# Fitting a nanobody to dihydroneopterin aldolase, swap by swap

A tyrosine on a strand of 7,8-dihydroneopterin aldolase offered a binder both a broad aromatic face and a hydroxyl for hydrogen bonding. That residue and its neighbors, on an enzyme from the Terrabacteria group, formed the site for this nanobody design. Every structure and every verdict on binding here came from computation, not from measurement.

The target sequence: MDVIQLAGMSFYGYHGVRHEERSLGQRFTVDLQLELDLTTAARDDDLATSVDYAEVWHCVQGVVEGPPARLIETVGARIVEALLDRFQRVERVSVRIAKPWAPIPGAHLSTVAVELSRTRPDPPGGDPGQG

The starting nanobody: QVQLVESGGGLVQAGGSLRLSCAASGSISSSNVRGWYRQAPGKQRELVATINSSGYIKYADSVKGRFTISRDNAKNTVYLQMNSLKPEDTAVYYCRHVDFDPESEDVYWGQGTQVTVSS

Backbone model:
């Protein structure tokens, strides 16, 4: 499978369990790997047989800048679901979502991140002869 | 540097309206979040409303349907229209501005404007 990467996307959101996170918000960074077959797009120079990365960015923006979640695992899962639903050519989505300056009392760390990877599920009722 | 100037506060009777303005001056990032927070005596500062550069808006539950946030990018000004005011809305209202881009994030607060709602 070939890969399209979107790296270093930044958004401001209110995800988290802590009052400060939900009230003041913070930066979240998102990195994506989209696995698909790019053979046709590369041969024919045709965006319609690839994936428009601007539309991918806006899809991610809608999730991260939308309704807050408590866990970044949940945000990551929402990103994956939205991308697989909207971009049918994509076979697998890998997402990393991070809080670059997560507030942990007494801790010295630069980032807390979650990585999720999901493959498109098989379509339901795949046999043409079944009702 | 970014400086924020709030205006429009004052004394109003319950049921009345006020419009707050927050003008930003200085170097403004195209990636930003603007918002209003309020603090009553003895209480924590709480979120009232936020609006980001793409227009997504978040309201505190206590003000939904009564308050409206908006922005004028040409004037670098954010507004809070406060309708159907209640004594519980009495607080100092602070404008907040967050500039962010891939390499930096800067947070600015206004000086605050008093809103007093008499019963």
């Amino acid at each position: 499978m070939d890969v399209i990467q979107l790296a270093g996307m930044s958004f401001y959101g209110y995800h988290g369990v802590r009052h400060e996170e939900r009230s003041l918000g913070q930066r979240f960074t998102v990195d994506l790997q989209l696995e698909l077959d790019l053979t046709t797009a590369a041969r024919d120079d045709d965006l319609a047989t690839s994936v428009d990365y601007a539309e991918v960015w806006h899809c991610v923006q809608g999730v991260v800048e939308g309704p807050p979640a408590r866990l970044i695992e949940t945000v990551g899962a929402r990103i994956v679901e939205a991308l697989l639903d909207r971009f049918q050519r994509v076979e697998r989505v890998s997402v990393r979502i991070a809080k670059p300056w997560a507030p942990i009392p007494g801790a010295h760390l630069s980032t807390v991140a979650v990585e999720l990877s999901r493959t498109r599920p098989d379509p339901p009722g795949g046999d043409p002869g079944q009702g | 540097q970014v400086q924020l100037v709030e205006s429009g506060g004052g004394l109003v009777q319950a049921g009345g309206s006020l419009r707050l303005s927050c003008a930003a001056s200085g170097s403004i990032s195209s990636s930003n979040v603007r918002g209003w927070y309020r603090q009553a005596p003895g209480k924590q500062r709480e979120l009232v409303a936020t609006i980001n550069s793409s227009g997504y808006i978040k309201y505190a539950d206590s003000v939904k349907g009564r308050f409206t946030i908006s922005r004028d990018n040409a004037k670098n000004t954010v507004y809070l229209q406060m309708n159907s005011l209640k004594p519980e809305d009495t607080a100092v209202y602070y404008c907040r501005h967050v500039d962010f881009d891939p390499e930096s994030e800067d947070v600015y607060w206004g000086q605050g404007t008093q809103v007093t709602v008499s019963s």

Residues are numbered sequentially along each chain, not by an antibody scheme. The tyrosine was target Y12, initially surrounded by binder V33 in CDR1 and R96, V98 and F100 in CDR3. CDR2 faced target Y14, E65 and G66, while the binder's framework Y37 met target S23 and L24. Binder E105 formed a salt bridge with target R27.

Each mutant was compared with its parent, the best design up to that point. All swaps were in the binder.

## N52Q

The CDR2 swap N52Q was predicted to improve binding. Asparagine had rested against target E65. Glutamine kept that contact and added a hydrogen bond to the backbone of target Y12, probably because its extra methylene gave the amide enough reach. Framework residues Y37 and L47 also settled against target S23. This mutant became the parent.

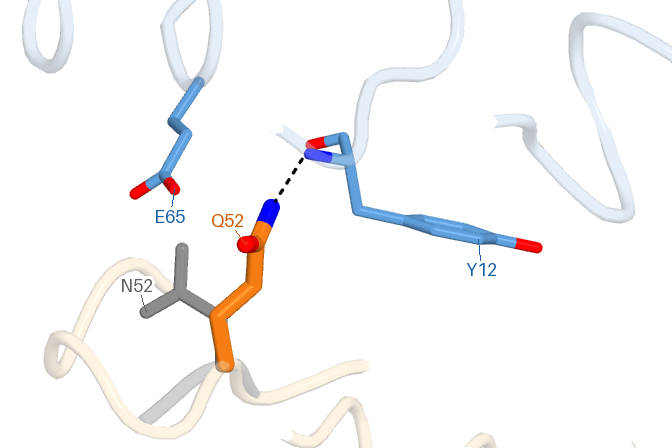
N52Q beside target Y12 and E65, with the old side chain in gray, the new one in orange and target residues in blue. In every panel, a dashed line is a polar contact in that particular model; a bond that most other predictions lack is treated as absent in the text.

## F100Y

In CDR3, F100Y was predicted to be harmless, with no clear benefit. Both rings lay against target F11 and Y12. Tyrosine added a hydrogen bond to target E65 and contact with S10, but gave up R27, and binder S104 lost its backbone hydrogen bond to that arginine. The gains and losses may have canceled, and the parent stayed as it was.

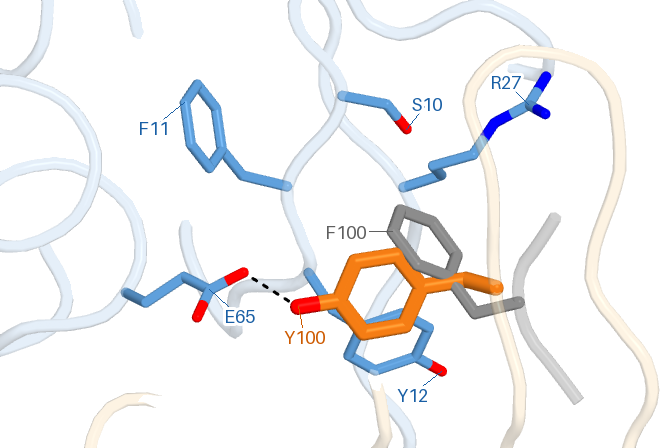
F100Y with target S10, F11, Y12, R27 and E65.

## S53A, F100Y and E105F

A mutant combining S53A, F100Y and E105F was predicted to bind better. In this parent, CDR3's E105 only grazed target Y12 and R27, whereas phenylalanine sat firmly against both. Binder Y100 again hydrogen-bonded to target E65, and A53 in CDR2 brushed target Q61 and E65, where serine had made no steady contact.

An aromatic ring can lie against both a tyrosine and the flat end of an arginine, so F105 was a plausible contributor. F100Y alone had changed little, but neither of the other swaps was isolated. All three were carried forward.

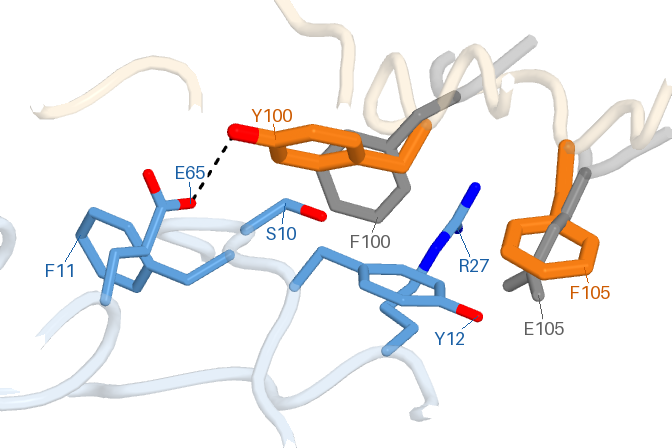
F100Y and E105F near target S10, F11, Y12, R27 and E65.

## S54G

Predicted binding was about the same after S54G. The CDR2 serine had touched target Q61 and shared hydrogen bonds with E65, while glycine hardly reached either. Those bonds apparently added little, perhaps because water could replace them. The parent kept its serine.

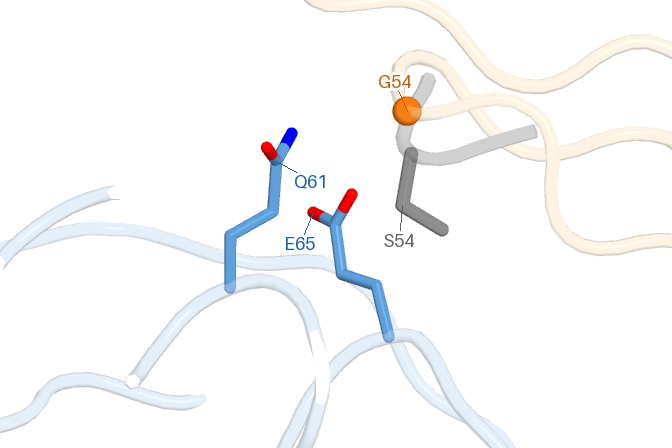
S54G next to target Q61 and E65.

## R96L and Y100S

Together, the CDR3 swaps R96L and Y100S were predicted to impair binding. Arginine had hydrogen-bonded to target Y12 and the backbone of L24, which leucine's side chain could not do; it merely skimmed target Y14. Serine at position 100 kept contact with target F11 but lost S10, Y12 and E65. New contacts from binder S31 and Y37 did not appear to compensate. Either swap could have been responsible, and neither was kept.

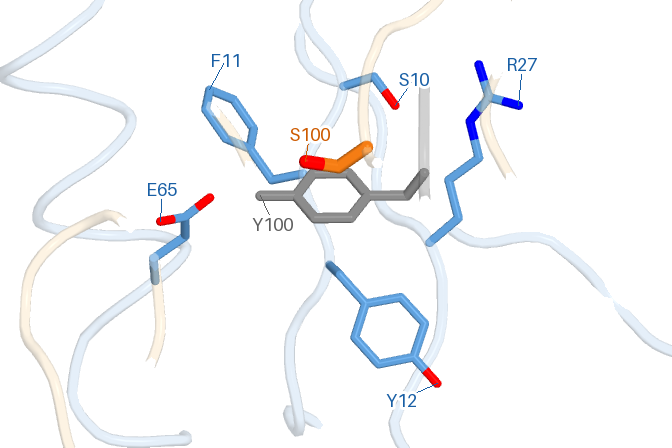
Y100S among target S10, F11, Y12, R27 and E65.

## T50S and F105K

Pairing T50S with F105K was predicted to be harmful. In CDR2, serine traded threonine's packing against target Y14 for a hydrogen bond. Lysine left the phenylalanine's place beside target Y12 and R27 and lay against target W101 instead. A positive charge may have been unwelcome next to the arginine, although the two swaps could not be judged separately. The parent was retained.

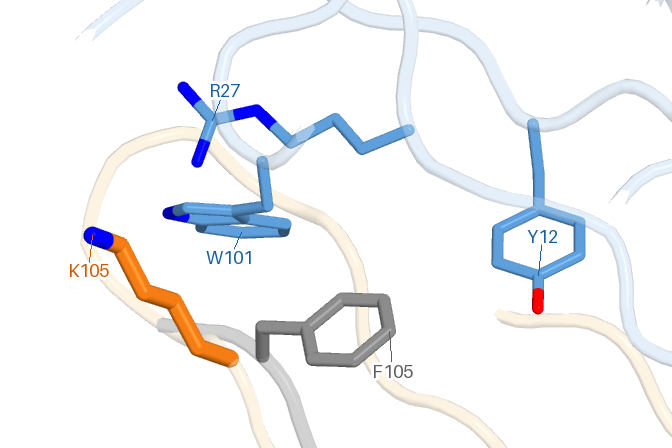
F105K with target Y12, R27 and W101.

## T50V and K58L

The CDR2 pair T50V and K58L was predicted to be helpful. Valine, shaped like threonine but with a methyl in place of the hydroxyl, stayed against target Y14. Leucine gave up lysine's hydrogen bond to the backbone of target R22, kept contact with P68 and also reached Y14.

Binder V33 and L47 closed in on the same ring, while Y56 lost target E65 and Y100 lost target S10. A more complete nonpolar surround for target Y14 likely outweighed those losses. Both swaps entered the parent.

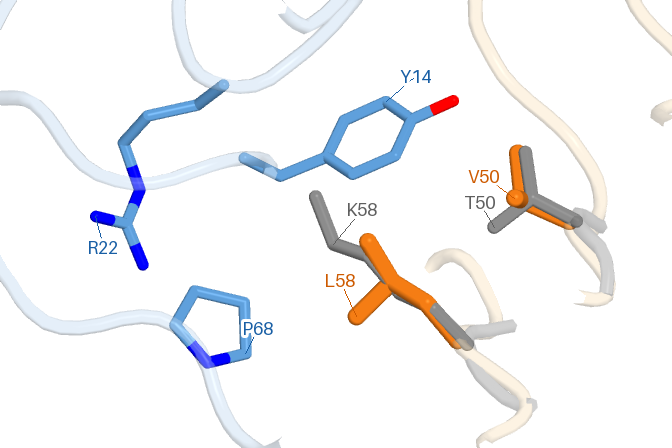
K58L and T50V beside target Y14, R22 and P68.

## Y56N

With Y56N alone, the nanobody was predicted to bind worse. The CDR2 tyrosine had covered the target loop of G66, P67 and P68. Asparagine instead touched target E65 and hydrogen-bonded to its backbone. Aromatic rings often pair well with prolines, and the new polar contact seemed a poor substitute for that broad surface. Tyrosine stayed.

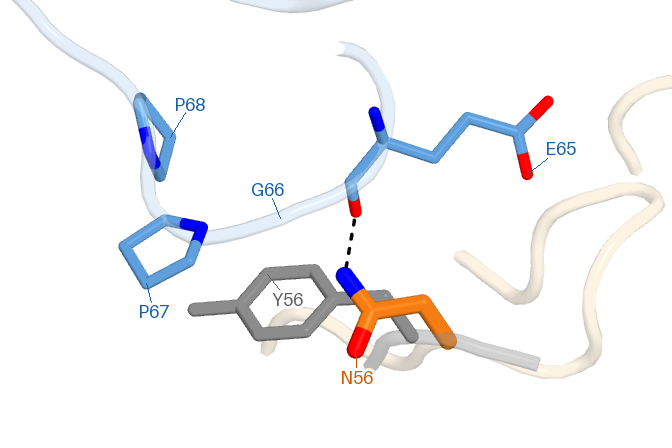
Y56N alongside target E65, G66, P67 and P68.

## L58F and Y100V

L58F with Y100V was predicted to weaken binding. Leucine had bridged target Y14 and P68, but the larger phenylalanine met only Y14. Valine at position 100 made just glancing contacts, losing the ring's fit against target F11 and Y12 and the hydrogen bond to E65. Lost coverage at either position could explain the result, and the pair was dropped.

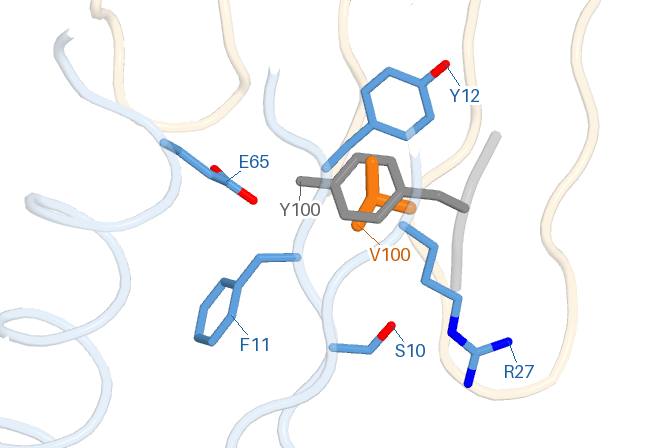
Y100V near target S10, F11, Y12, R27 and E65.

## A53R, S54G and Y56R

The CDR2 triple mutant A53R, S54G and Y56R was predicted to bind far worse. Binder R53 gained a salt bridge with target E65, but G54 lost serine's hydrogen bonds to it. Binder R56 bonded to the backbone of target E65 and touched G66 and P67, leaving P68 behind. Meanwhile, binder V33 and L47 came away from target Y14.

S54G had seemed harmless in an earlier parent, which cast suspicion on the arginines or on the combination. A new salt bridge was no guarantee of progress, and none of the swaps was kept.

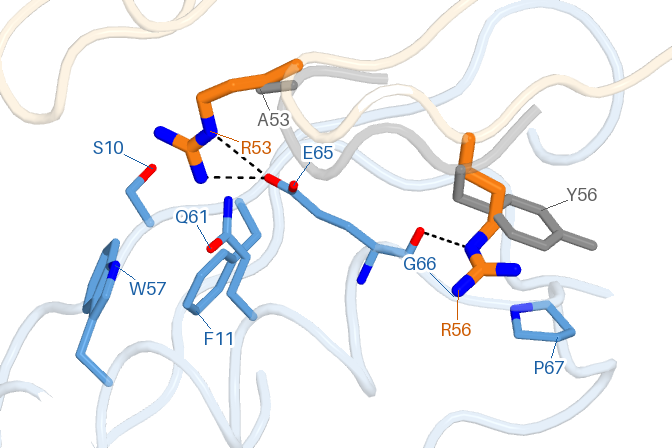
Y56R and A53R with target residues including Q61, E65, G66 and P67.

## R96K and D101Y

In CDR3, R96K plus D101Y was predicted to impair binding severely. The parent's R96 lay against target L24 and hydrogen-bonded to its backbone, while binder D101 only brushed target R27. The mutant could not be placed reliably on the target, so its contacts were unknown. Lysine preserves charge but lacks arginine's flat hydrogen-bonding head, which was one possible cause. The parent stood.

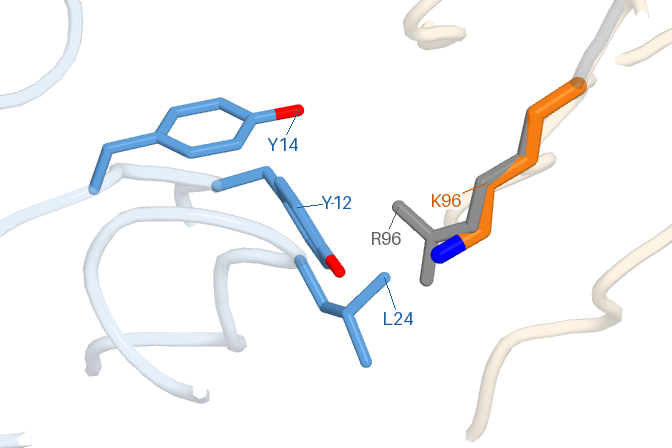
R96K, overlaid on the parent's pose, with target Y12, Y14 and L24.

## Y56L, R96W and F105Y

Combining Y56L, R96W and F105Y was predicted to be very harmful. These swaps replaced the ring on target G66 to P68, the arginine at target L24 and the phenylalanine against target Y12 and R27. No trustworthy arrangement of the complex emerged, so contacts could not show which change mattered most. The mutant was set aside.

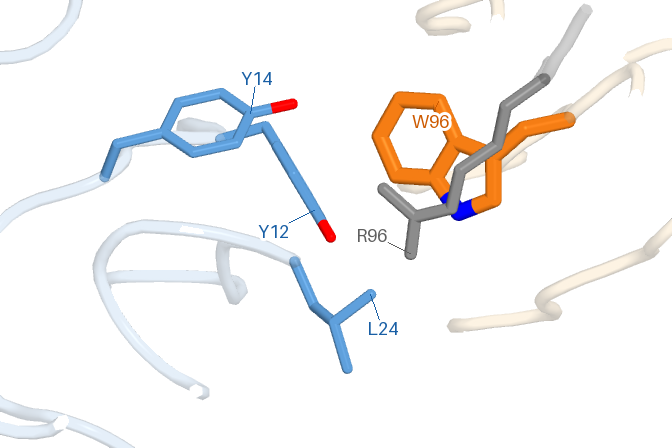
R96W near target Y12, Y14 and L24.

## V33F, L58G and D101L

Much worse binding was predicted for V33F, L58G and D101L together. Binder V33 had nestled against target Y12 and Y14, L58 had spanned target Y14 and P68, and D101 had only grazed target R27. Phenylalanine may have crowded the tyrosines while glycine removed useful surface, but the mutant's position was too uncertain to tell. The parent was unchanged.

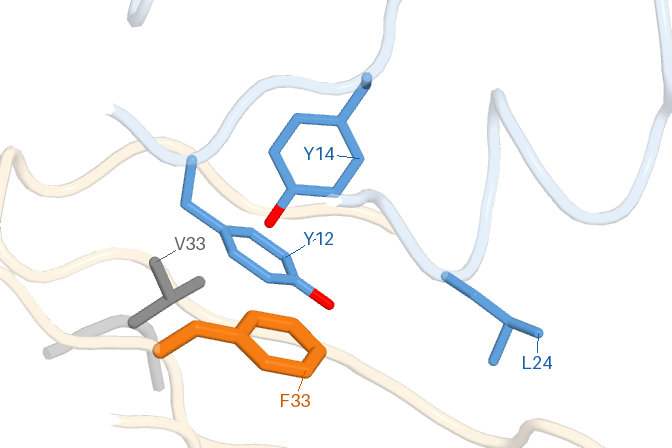
V33F beside target Y12, Y14 and L24.

## Q52K and Y56K

Two lysines in CDR2, Q52K and Y56K, were predicted to impair binding greatly. Glutamine had bonded to the backbone of target Y12 and touched Y14 and E65, and tyrosine had covered the target's proline loop. No dependable model of the new contacts was available. The nearby negative charge of target E65 was apparently not enough to make this pair fit, and it was discarded.

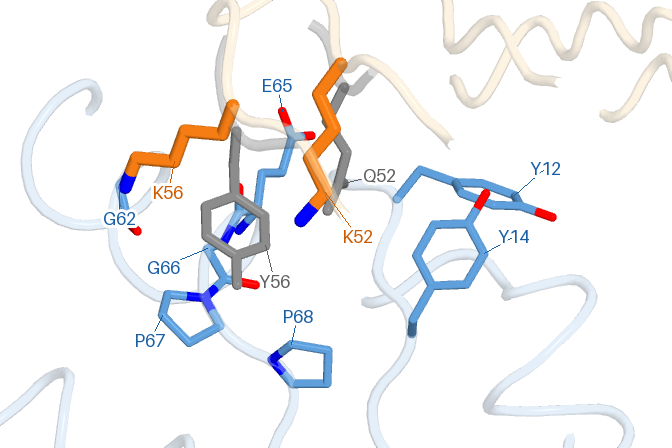
Q52K and Y56K, overlaid on the parent's pose, with target residues including Y12, Y14, E65 and P67.

## V50M

The single swap V50M was predicted to be harmful. Methionine still touched target Y14, but binder L47 and L58 both lost that ring, and L47 also lost target S23. The longer side chain probably kept its own contact at its neighbors' expense. Valine remained.

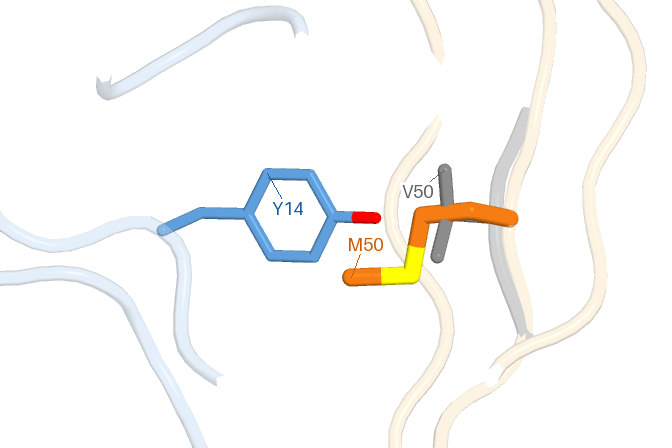
V50M next to target Y14.

## V33T and Y56G

The mutant carrying V33T and Y56G was predicted to bind worse. Threonine, more polar than valine, kept target Y12 but lost Y14. Glycine left target G66, P67 and P68 uncovered, and the hydrogen bonds around target E65 rearranged. The result echoed Y56N, though V33T may have contributed as well. Neither swap was adopted.

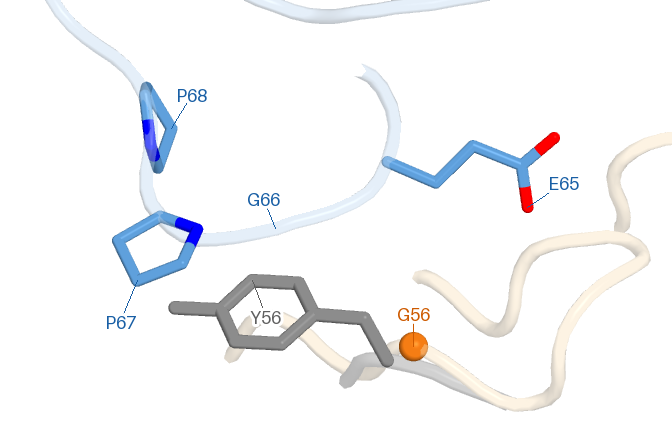
Y56G with target E65, G66, P67 and P68.

## Y100S and F105W

Y100S and F105W were jointly predicted to impair binding. Tryptophan met target Y12 and R27 just as phenylalanine had. Serine, however, lost target F11 and the hydrogen bond to E65, and scarcely reached Y12. Binder V33 also slipped off target Y14. The missing ring at position 100 seemed the likelier cause, although it was not isolated. The parent was kept.

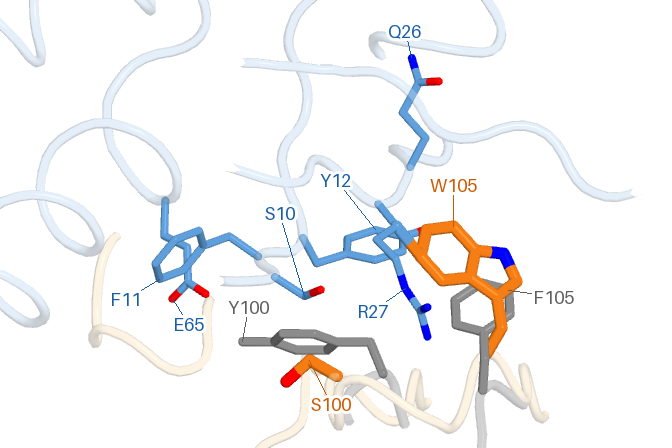
F105W and Y100S among target S10, F11, Y12, Q26, R27 and E65.

## The final design

The best design overall came from the T50V and K58L step and carried T50V, N52Q, S53A, K58L, F100Y and E105F. It was predicted to bind far better than the starting nanobody, with a confidently modelled interface.

Its sequence: QVQLVESGGGLVQAGGSLRLSCAASGSISSSNVRGWYRQAPGKQRELVAVIQASGYILYADSVKGRFTISRDNAKNTVYLQMNSLKPEDTAVYYCRHVDYDPESFDVYWGQGTQVTVSS

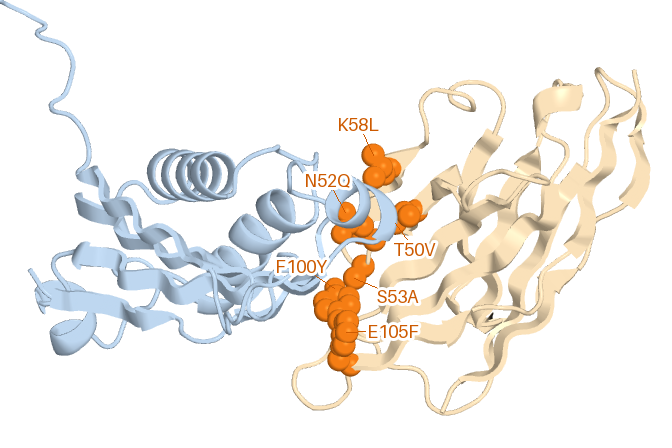
The whole final complex, with the target in pale blue, the binder in pale orange and side chains that differ from the start as orange spheres.

## What this target wants from a binder

The predictions favored close coverage of the target's two tyrosines. Around Y12, that meant binder V33 and V98 plus aromatic rings at 100 and 105, with phenylalanine and tyrosine about equal at 100. Around Y14, it meant aliphatic side chains: binder V33, L47, V50 and L58. The target's G66 to P68 loop was best served by tyrosine at binder position 56.

Among polar residues, the favored design used those that reached the target's backbone: binder Q52 to target Y12, binder Y37 to target S23 and binder R96 to target L24. Only glutamine's benefit was isolated, although every mutant that replaced R96 was predicted to bind worse. Binder position 54 tolerated glycine.

The predictions disfavored removing the ring at 56 and lengthening the side chain at 50. With less certainty, because the swaps came in groups, they also argued against small residues at 100, bulk at 33 and added positive charge in CDR2 or at 105.